# Side-chain changes in a minibinder against an acyl-CoA thioesterase

The target was an acyl-CoA thioesterase from Profundicola chukchiensis: MKIFKSHVQVRWSDLDPNMHLANQSYMSFTSFARMKALNELGFDTKHMHIWKRGPVIFEEKFNFFREILPDTTIYIHTKISGVSEDFVLFEFEHDLYDEQGQHKAKSKIFGCWLDFTTRKMATELPQEMMGVMEALDTEGARILSKMDIKNLGVAPQNINPEDLK

We began with this 87-residue minibinder: DQEIIDILEYLARNAYSMEPRGDGVVTSAEVTQDGDIVTLTVNLRRLDDALIERLVSYVHANTDRPFELTIRDLGDSVRVNIRFDLS

The predicted pose of the binder on its target:
């Protein structure tokens, strides 16, 4: 399984004078690492626009082991830990380490490729994109399916407009 | 174990006041317990990274215990769970 490596410098910055806003979010760290990995695979914003496909996240789950302190460097190991047979669904794992190798947090991200023309989950990927996905070393990755969406346990449930009031 | 419950109850009571812009993004906040699992659930009108970071920072400031954060996009809302296993 391929591991993509990145790092971020954690800054403790005052986002306003009253100290109401926190430092950079953990989600910004994992989003950066994930986009960097996608760019390395050739899935930059230009190609996403050409293919009319973009990633959409259904769920991000963090396990926090130790707090990330400001003014440190965090090293992020990113891997594609799950794919569906058609590659429309994906799972990423991010492992966050400090400069001493202490494991600070793990993140799992479950999502799909959105079709920009329908604004829904893609039913298939374009051939060039499929070629890139098929060449990936996903040995050991989970095989995802529609059941993994259902297992999120929440789906939209419309109500009768007469029940609104 | 009561310390964890107290942390999550504080966040549930104060989630509305922790909004970075006071713009009503929090629609509900509740602590539930199922056996040894205690969960704070906060529902948002939309994803708000700064609010989520404030919740997480409060937890880190008040306990060293490991915990799980789940952020789930429900389409027209976002659900945030902070979960502890007290076992």
């Amino acid at each position: 399984m391929k591991i993509f490596k990145s790092h971020v410098q954690v800054r403790w910055s005052d986002l306003d004078p009253n100290m109401h806003l926190a430092n950079q979010s953990y989600m910004s760290f994992t989003s950066f690492a994930r986009m960097k990995a996608l760019n390395e695979l050739g899935f930059d914003t230009k190609h996403m626009h050409i293919w009319k496909r973009g990633p959409v996240i259904f769920e991000e789950k963090f396990n926090f082991f130790r707090e990330i302190l400001p003014d440190t460097t965090i090293y992020i190991h990113t891997k594609i830990s799950g794919v569906s047979e058609d590659f429309v669904l994906f799972e990423f794992e991010h492992d966050l380490y400090d400069e001493q190798g202490q494991h600070k947090a793990k993140s799992k991200i479950f999502g799909c490729w959105l079709d920009f023309t329908t604004r829904k989950m893609a039913t298939e990927l374009p051939q060039e994109m499929m070629g890139v996905m098929e060449a990936l070393d996903t040995e050991g990755a989970r095989i995802l399916s529609k059941m993994d969406i259902k297992n999120l346990g929440v789906a939209p449930q419309n109500i009768n407009p007469e029940d609104l009031k | 174990d009561q310390e964890i419950i107290d942390i999550l109850e504080y966040l549930a009571r104060n989630a509305y006041s922790m909004e970075p812009r006071g713009d009503g993004v929090v629609t509900s906040a509740e602590v539930t317990q199922d056996g040894d699992i205690v969960t704070l659930t906060v529902n948002l009108r939309r994803l708000d990274d700064a609010l989520i970071e404030r919740l997480v920072s409060y937890v880190h400031a008040n306990t060293d215990r490991p915990f799980e954060l789940t952020i789930r996009d429900l389409g027209d809302s976002v659900r945030v769970n902070i979960r502890f296993d007290l076992s």

Let's look at the site. The binder's third strand lay alongside a target strand, making backbone hydrogen bonds to target F58, E60, F62 and F64. Its second helix rested on a neighbouring surface that included target S25, Y26 and M27.

However plausible they sound, all structures and binding effects here were computed, not measured. At each step, a script made a change to the best design so far, which I'll call the incumbent.

## Step 1: N62R

Engineered into the starting design, N62R was predicted to preserve binding. This position in the binder's second helix had no steady target contact as either asparagine or arginine.

The pose did shift. Binder L47 and D49 left target M27, while binder E53 traded target S25 for N23 and came near the like charge of target D16. The rearrangement brought no net benefit, and the starting design remained the incumbent.

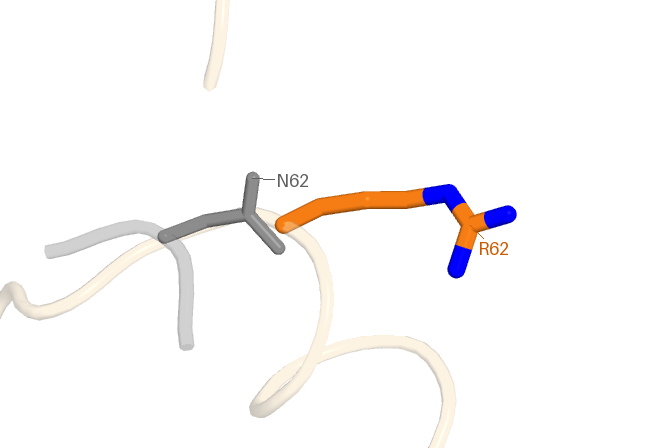
N62R, with the old side chain in gray and the new in orange; target residues, blue in close-ups, are too distant to appear here. Dashes in these pictures mark polar contacts in a single prediction; the text counts only contacts that most of the models share.

## Step 2: E53D

With E53D, the binder was predicted to grip the target far worse. The glutamate, in the second helix, had rested against target S25 and Y26. Aspartate keeps the charge but is a methylene shorter, so reach may have mattered in this pose. The variant could not be placed reliably on the target, however, so that remained a guess. We kept E53.

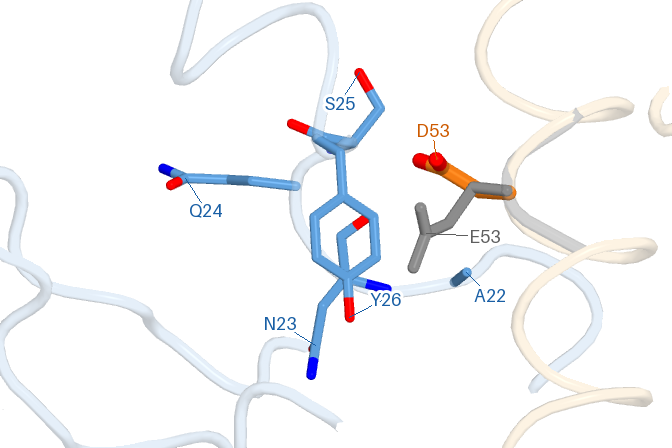
E53D laid onto the earlier design's pose, with target A22, N23, Q24, S25 and Y26.

## Step 3: L47R

Next came L47R, and the computed verdict was an improved binder. The leucine, in a binder loop, had leaned on target M27. The arginine instead formed a salt bridge with target E60, its long, positively charged side chain suiting an acid on the very strand the binder paired with.

The pose moved too. Binder D49 and R54 let go of target M27 and L21, respectively, and binder E53 left target S25 to hydrogen-bond with the backbone of N23, near D16. A similar shift had earned nothing in step 1, which points to the salt bridge as the likelier source of the gain. The L47R design became the incumbent.

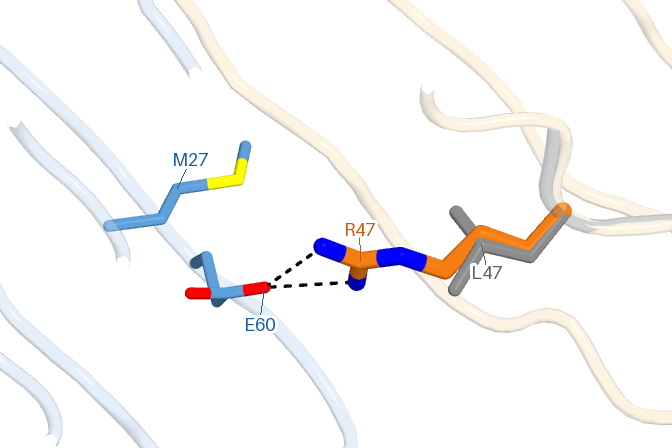
L47R, with the old binder laid onto the new pose, beside target M27 and E60.

## Step 4: E68V

For the E68V variant, expected binding was weaker than the incumbent's. In the binder's third strand, E68 had lain against target K61 and N63 and hydrogen-bonded to the latter. Valine kept only the K61 contact. Binder P66 also lost touch with target F65, and binder T70 with target K61.

Valine generally suits strands, but here that apparently could not make up for losing a long side chain with a polar tip. The change was dropped.

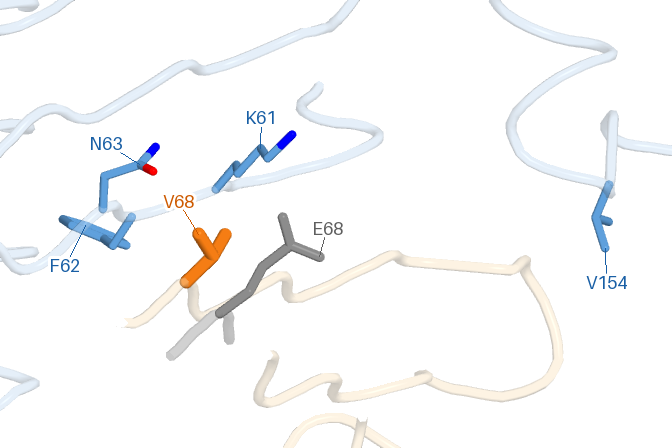
E68V, with target K61, F62, N63 and V154.

## Step 5: E53D with R47 in place

Built into the incumbent, E53D left predicted binding about the same. By now binder E53 sat against target A22 and N23, hydrogen-bonded to the backbone of N23 and Q24, and lay close to the negative D16. Aspartate nestled against target N23 and Q24 and hydrogen-bonded to both, without the close approach to D16.

Less repulsion may have offset the lost A22 contact. Notice that this same change had been very costly in step 2: its effect depended on the design around it. With nothing gained, E53 stayed.

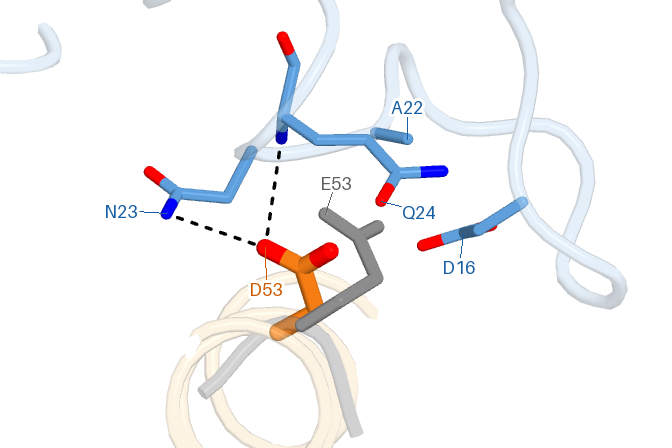
E53D, with target D16, A22, N23 and Q24.

## Step 6: E68I

With E68I, the modelled grip on the target was far worse. Isoleucine still touched target K61 and N63, as glutamate had, but it could not hydrogen-bond to N63, and binder T70 again lost target K61.

Packing alone therefore seemed insufficient beside these polar residues. The contacts did not explain why isoleucine fared worse than valine. We kept the glutamate.

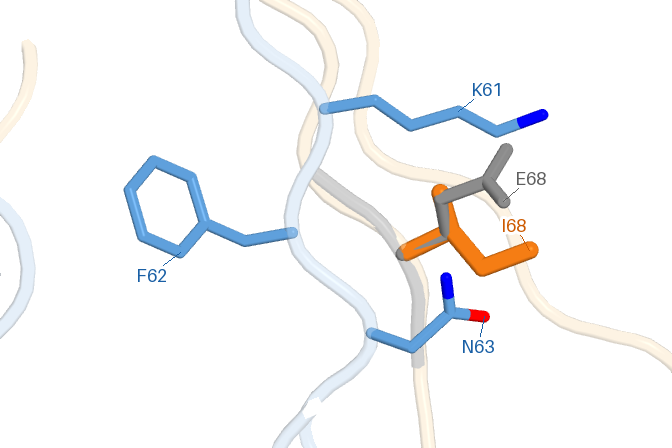
E68I, with the old binder laid onto the new pose, beside target K61, F62 and N63.

## Step 7: D73H

For D73H, the prediction came back as an improved binder. At this position, toward the end of the binder's third strand, both aspartate and histidine made a backbone hydrogen bond with target F58 and packed against it.

The contacts thus left the gain unexplained. Perhaps a largely neutral ring made a better neighbour for phenylalanine, or perhaps removing a negative charge helped near target E60. The incumbent now carried L47R/D73H.

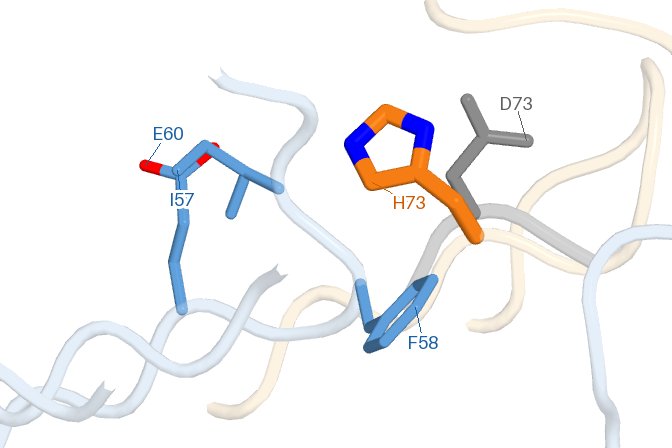
D73H, with the old binder laid onto the new pose, beside target I57, F58 and E60.

## Step 8: A61K

The A61K variant was expected to bind on par with the incumbent. Alanine, late in the binder's second helix, had touched target N18, and lysine did the same. The extra length and positive charge found no new partner, which probably explains the indifference. The change was not carried forward.

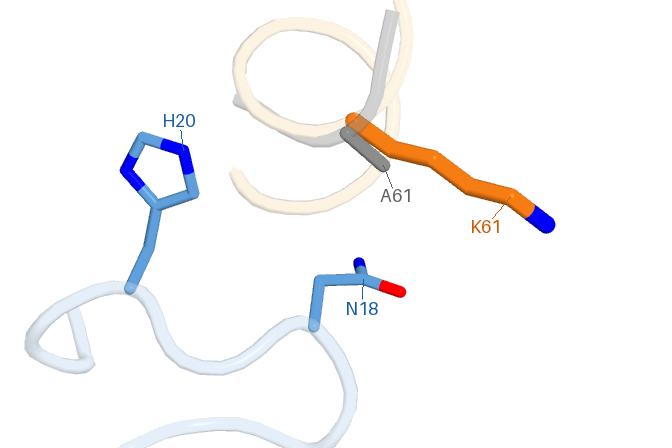
A61K, with target N18 and H20.

## Step 9: E68A

Introduced into the incumbent, E68A loosened predicted binding. Alanine only grazed target K61, F62 and N63, giving up the glutamate's packing and hydrogen bond.

Binder R83 also now lay close to target K61, positive against positive. That suggested a further job for E68, as a negative charge tempering the meeting of those basic residues. The incumbent stood.

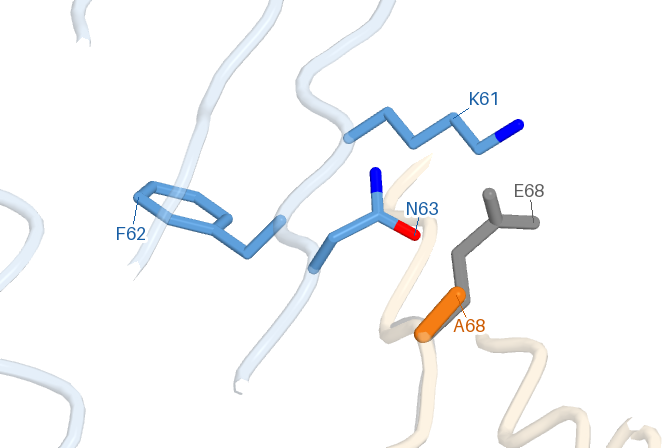
E68A, with target K61, F62 and N63.

## Step 10: E68P

With E68P, the binder was computed to hold the target far more weakly. Proline merely brushed target F62 and N63, losing the K61 packing and the hydrogen bond to N63. The pose shifted as well: binder D49 and I52 settled on target M27, and binder E53 gave up target A22 and the N23 backbone for a hydrogen bond to S25.

Proline restricts the backbone and lacks an amide hydrogen, so it may have distorted the pairing strand besides removing a useful side chain. We set it aside.

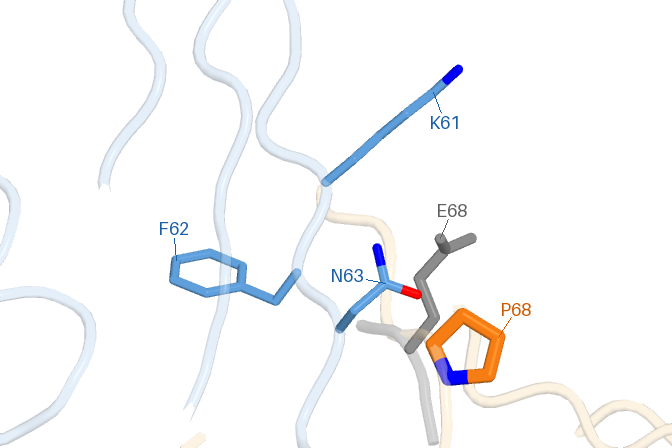
E68P, with target K61, F62 and N63.

## Step 11: F67D

On F67D, the computed verdict was an impaired binder. The phenylalanine, at the start of the binder's third strand, had both packed against target F64 and made a backbone hydrogen bond with it. Aspartate kept only the hydrogen bond. Packing was also lost between binder H60 and target H20, and between binder P66 and target F65.

A small, charged group was presumably a poor match for this aromatic patch, even with the backbone still paired. F67 stayed.

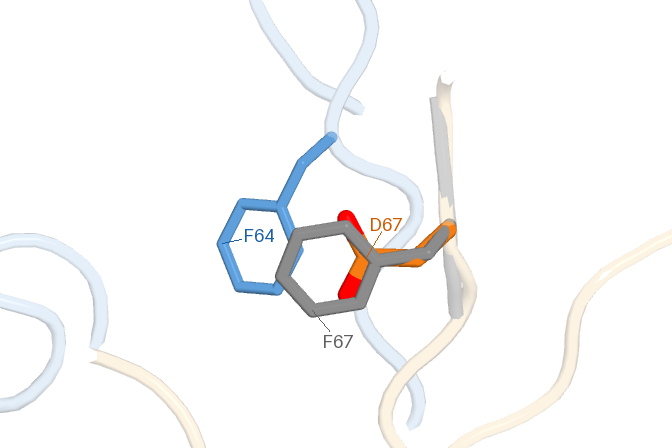
F67D, with target F64.

## Step 12: N43Q

For N43Q, expected binding matched the incumbent's. This position lay in the binder's second strand, and neither residue made lasting contact with the target. Lengthening an amide side chain there apparently mattered little, and we kept the asparagine.

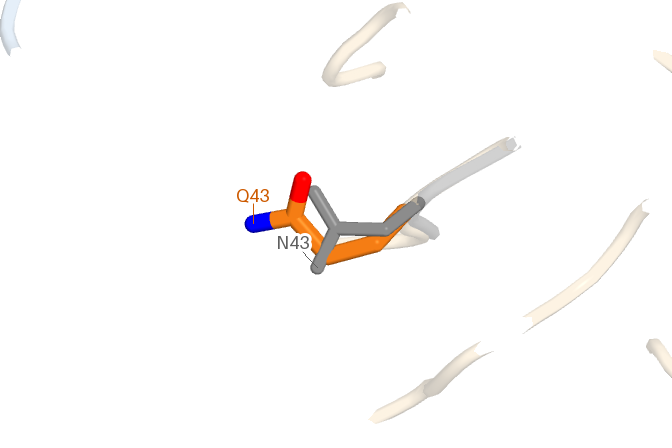
N43Q, with no target residue near enough to be drawn.

## Step 13: Y58F

Made in the incumbent, Y58F preserved modelled binding. Although it belonged to the binder's second helix, this position engaged no target residue steadily with either ring. The tyrosine hydroxyl thus seemed to have no interface role to lose, and the incumbent was unchanged.

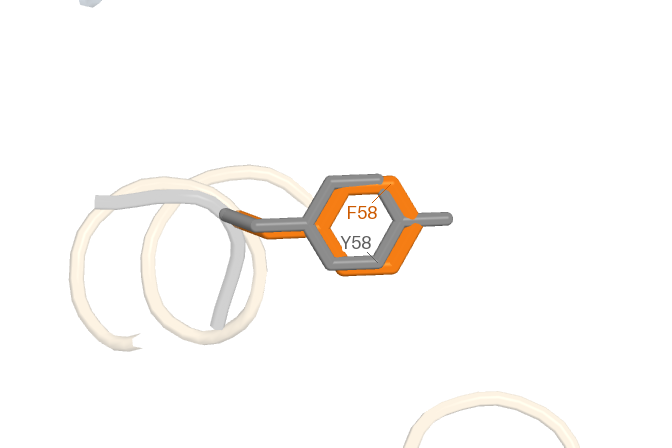
Y58F, with no target residue close enough to appear.

## Step 14: E68D

With E68D, the predicted grip was far worse. Aspartate retained the negative charge and the hydrogen bond to target N63, but it no longer packed against target K61 or N63.

Recall that isoleucine had kept the packing and lost the hydrogen bond. Together, these results suggested that the position needed glutamate's length and polar tip at once. Why aspartate did worse than alanine was not evident from the contacts. E68 remained.

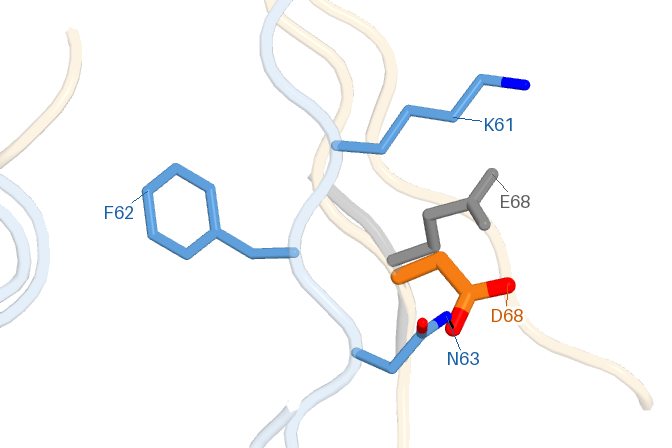
E68D, with target K61, F62 and N63.

## Step 15: L69F

Then came L69F, predicted to be an impaired binder. Leucine, in the binder's third strand, had sat against target F62 and F64, with a backbone hydrogen bond to F62. Phenylalanine kept all of that and also reached target N23 and M27.

Touching more of the target did not help. The larger ring may have crowded a space that leucine already filled well, though the contacts alone did not show this. We kept L69.

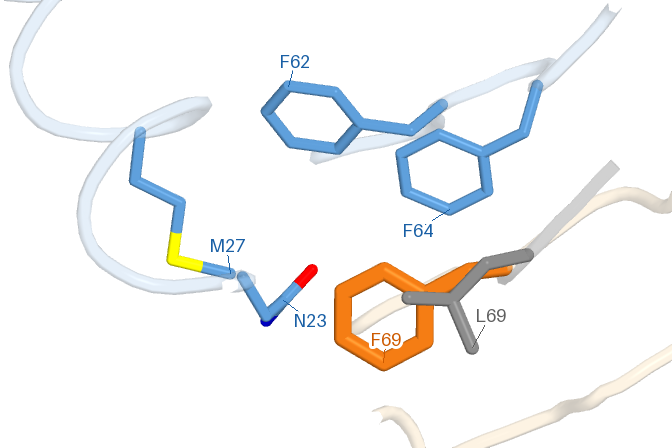
L69F, with target N23, M27, F62 and F64.

## Step 16: N62R with R47 and H73 in place

For N62R in this background, binding was expected to be level with the incumbent's. As in step 1, neither side chain at this helix position found a steady partner on the target, and the change was not adopted.

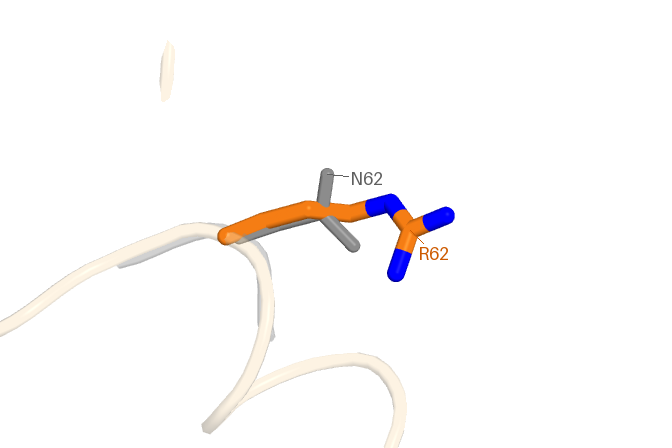
N62R, with no target residue within drawing distance.

## The final design: L47R/D73H

The best design overall carried L47R/D73H. It was predicted to bind far better than the start, and its interface was modelled with confidence.

Here is its sequence: DQEIIDILEYLARNAYSMEPRGDGVVTSAEVTQDGDIVTLTVNLRRRDDALIERLVSYVHANTDRPFELTIRHLGDSVRVNIRFDLS

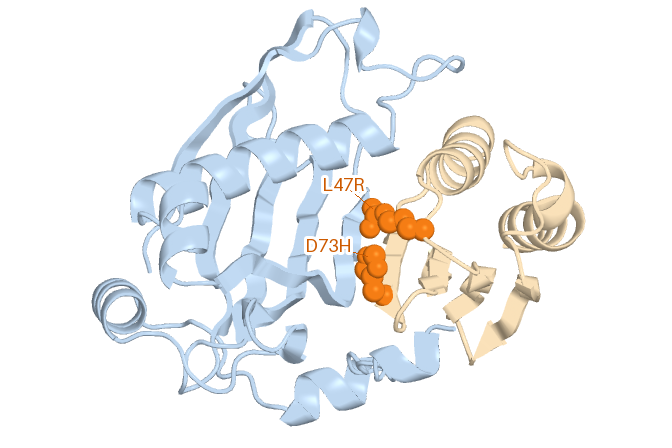
The whole final complex, with the target in pale blue, the binder in pale orange and the side chains changed by L47R/D73H as orange spheres.

So what did this target want? The predictions favored a binder strand paired through positions 67, 69, 71 and 73 with target F64, F62, E60 and F58. Against the target's aromatic residues, they preferred phenylalanine at binder position 67, leucine at 69 and histidine at 73. At binder position 68, glutamate beat every replacement tried, probably by combining reach along target K61 with a hydrogen bond to N63.

They also favored arginine at binder position 47, opposite target E60. Binder R72 formed a similar salt bridge with target E59, and binder S57 and H60 hydrogen-bonded to target D16 and H20, though those binder positions were never varied. Binder position 53 accepted either acid once R47 was present, while the changes at 43, 58, 61 and 62 made little difference.

The predictions argued against aspartate at binder position 67 or 73, a bulky ring at 69, and a shorter, nonpolar or backbone-restricting residue at 68.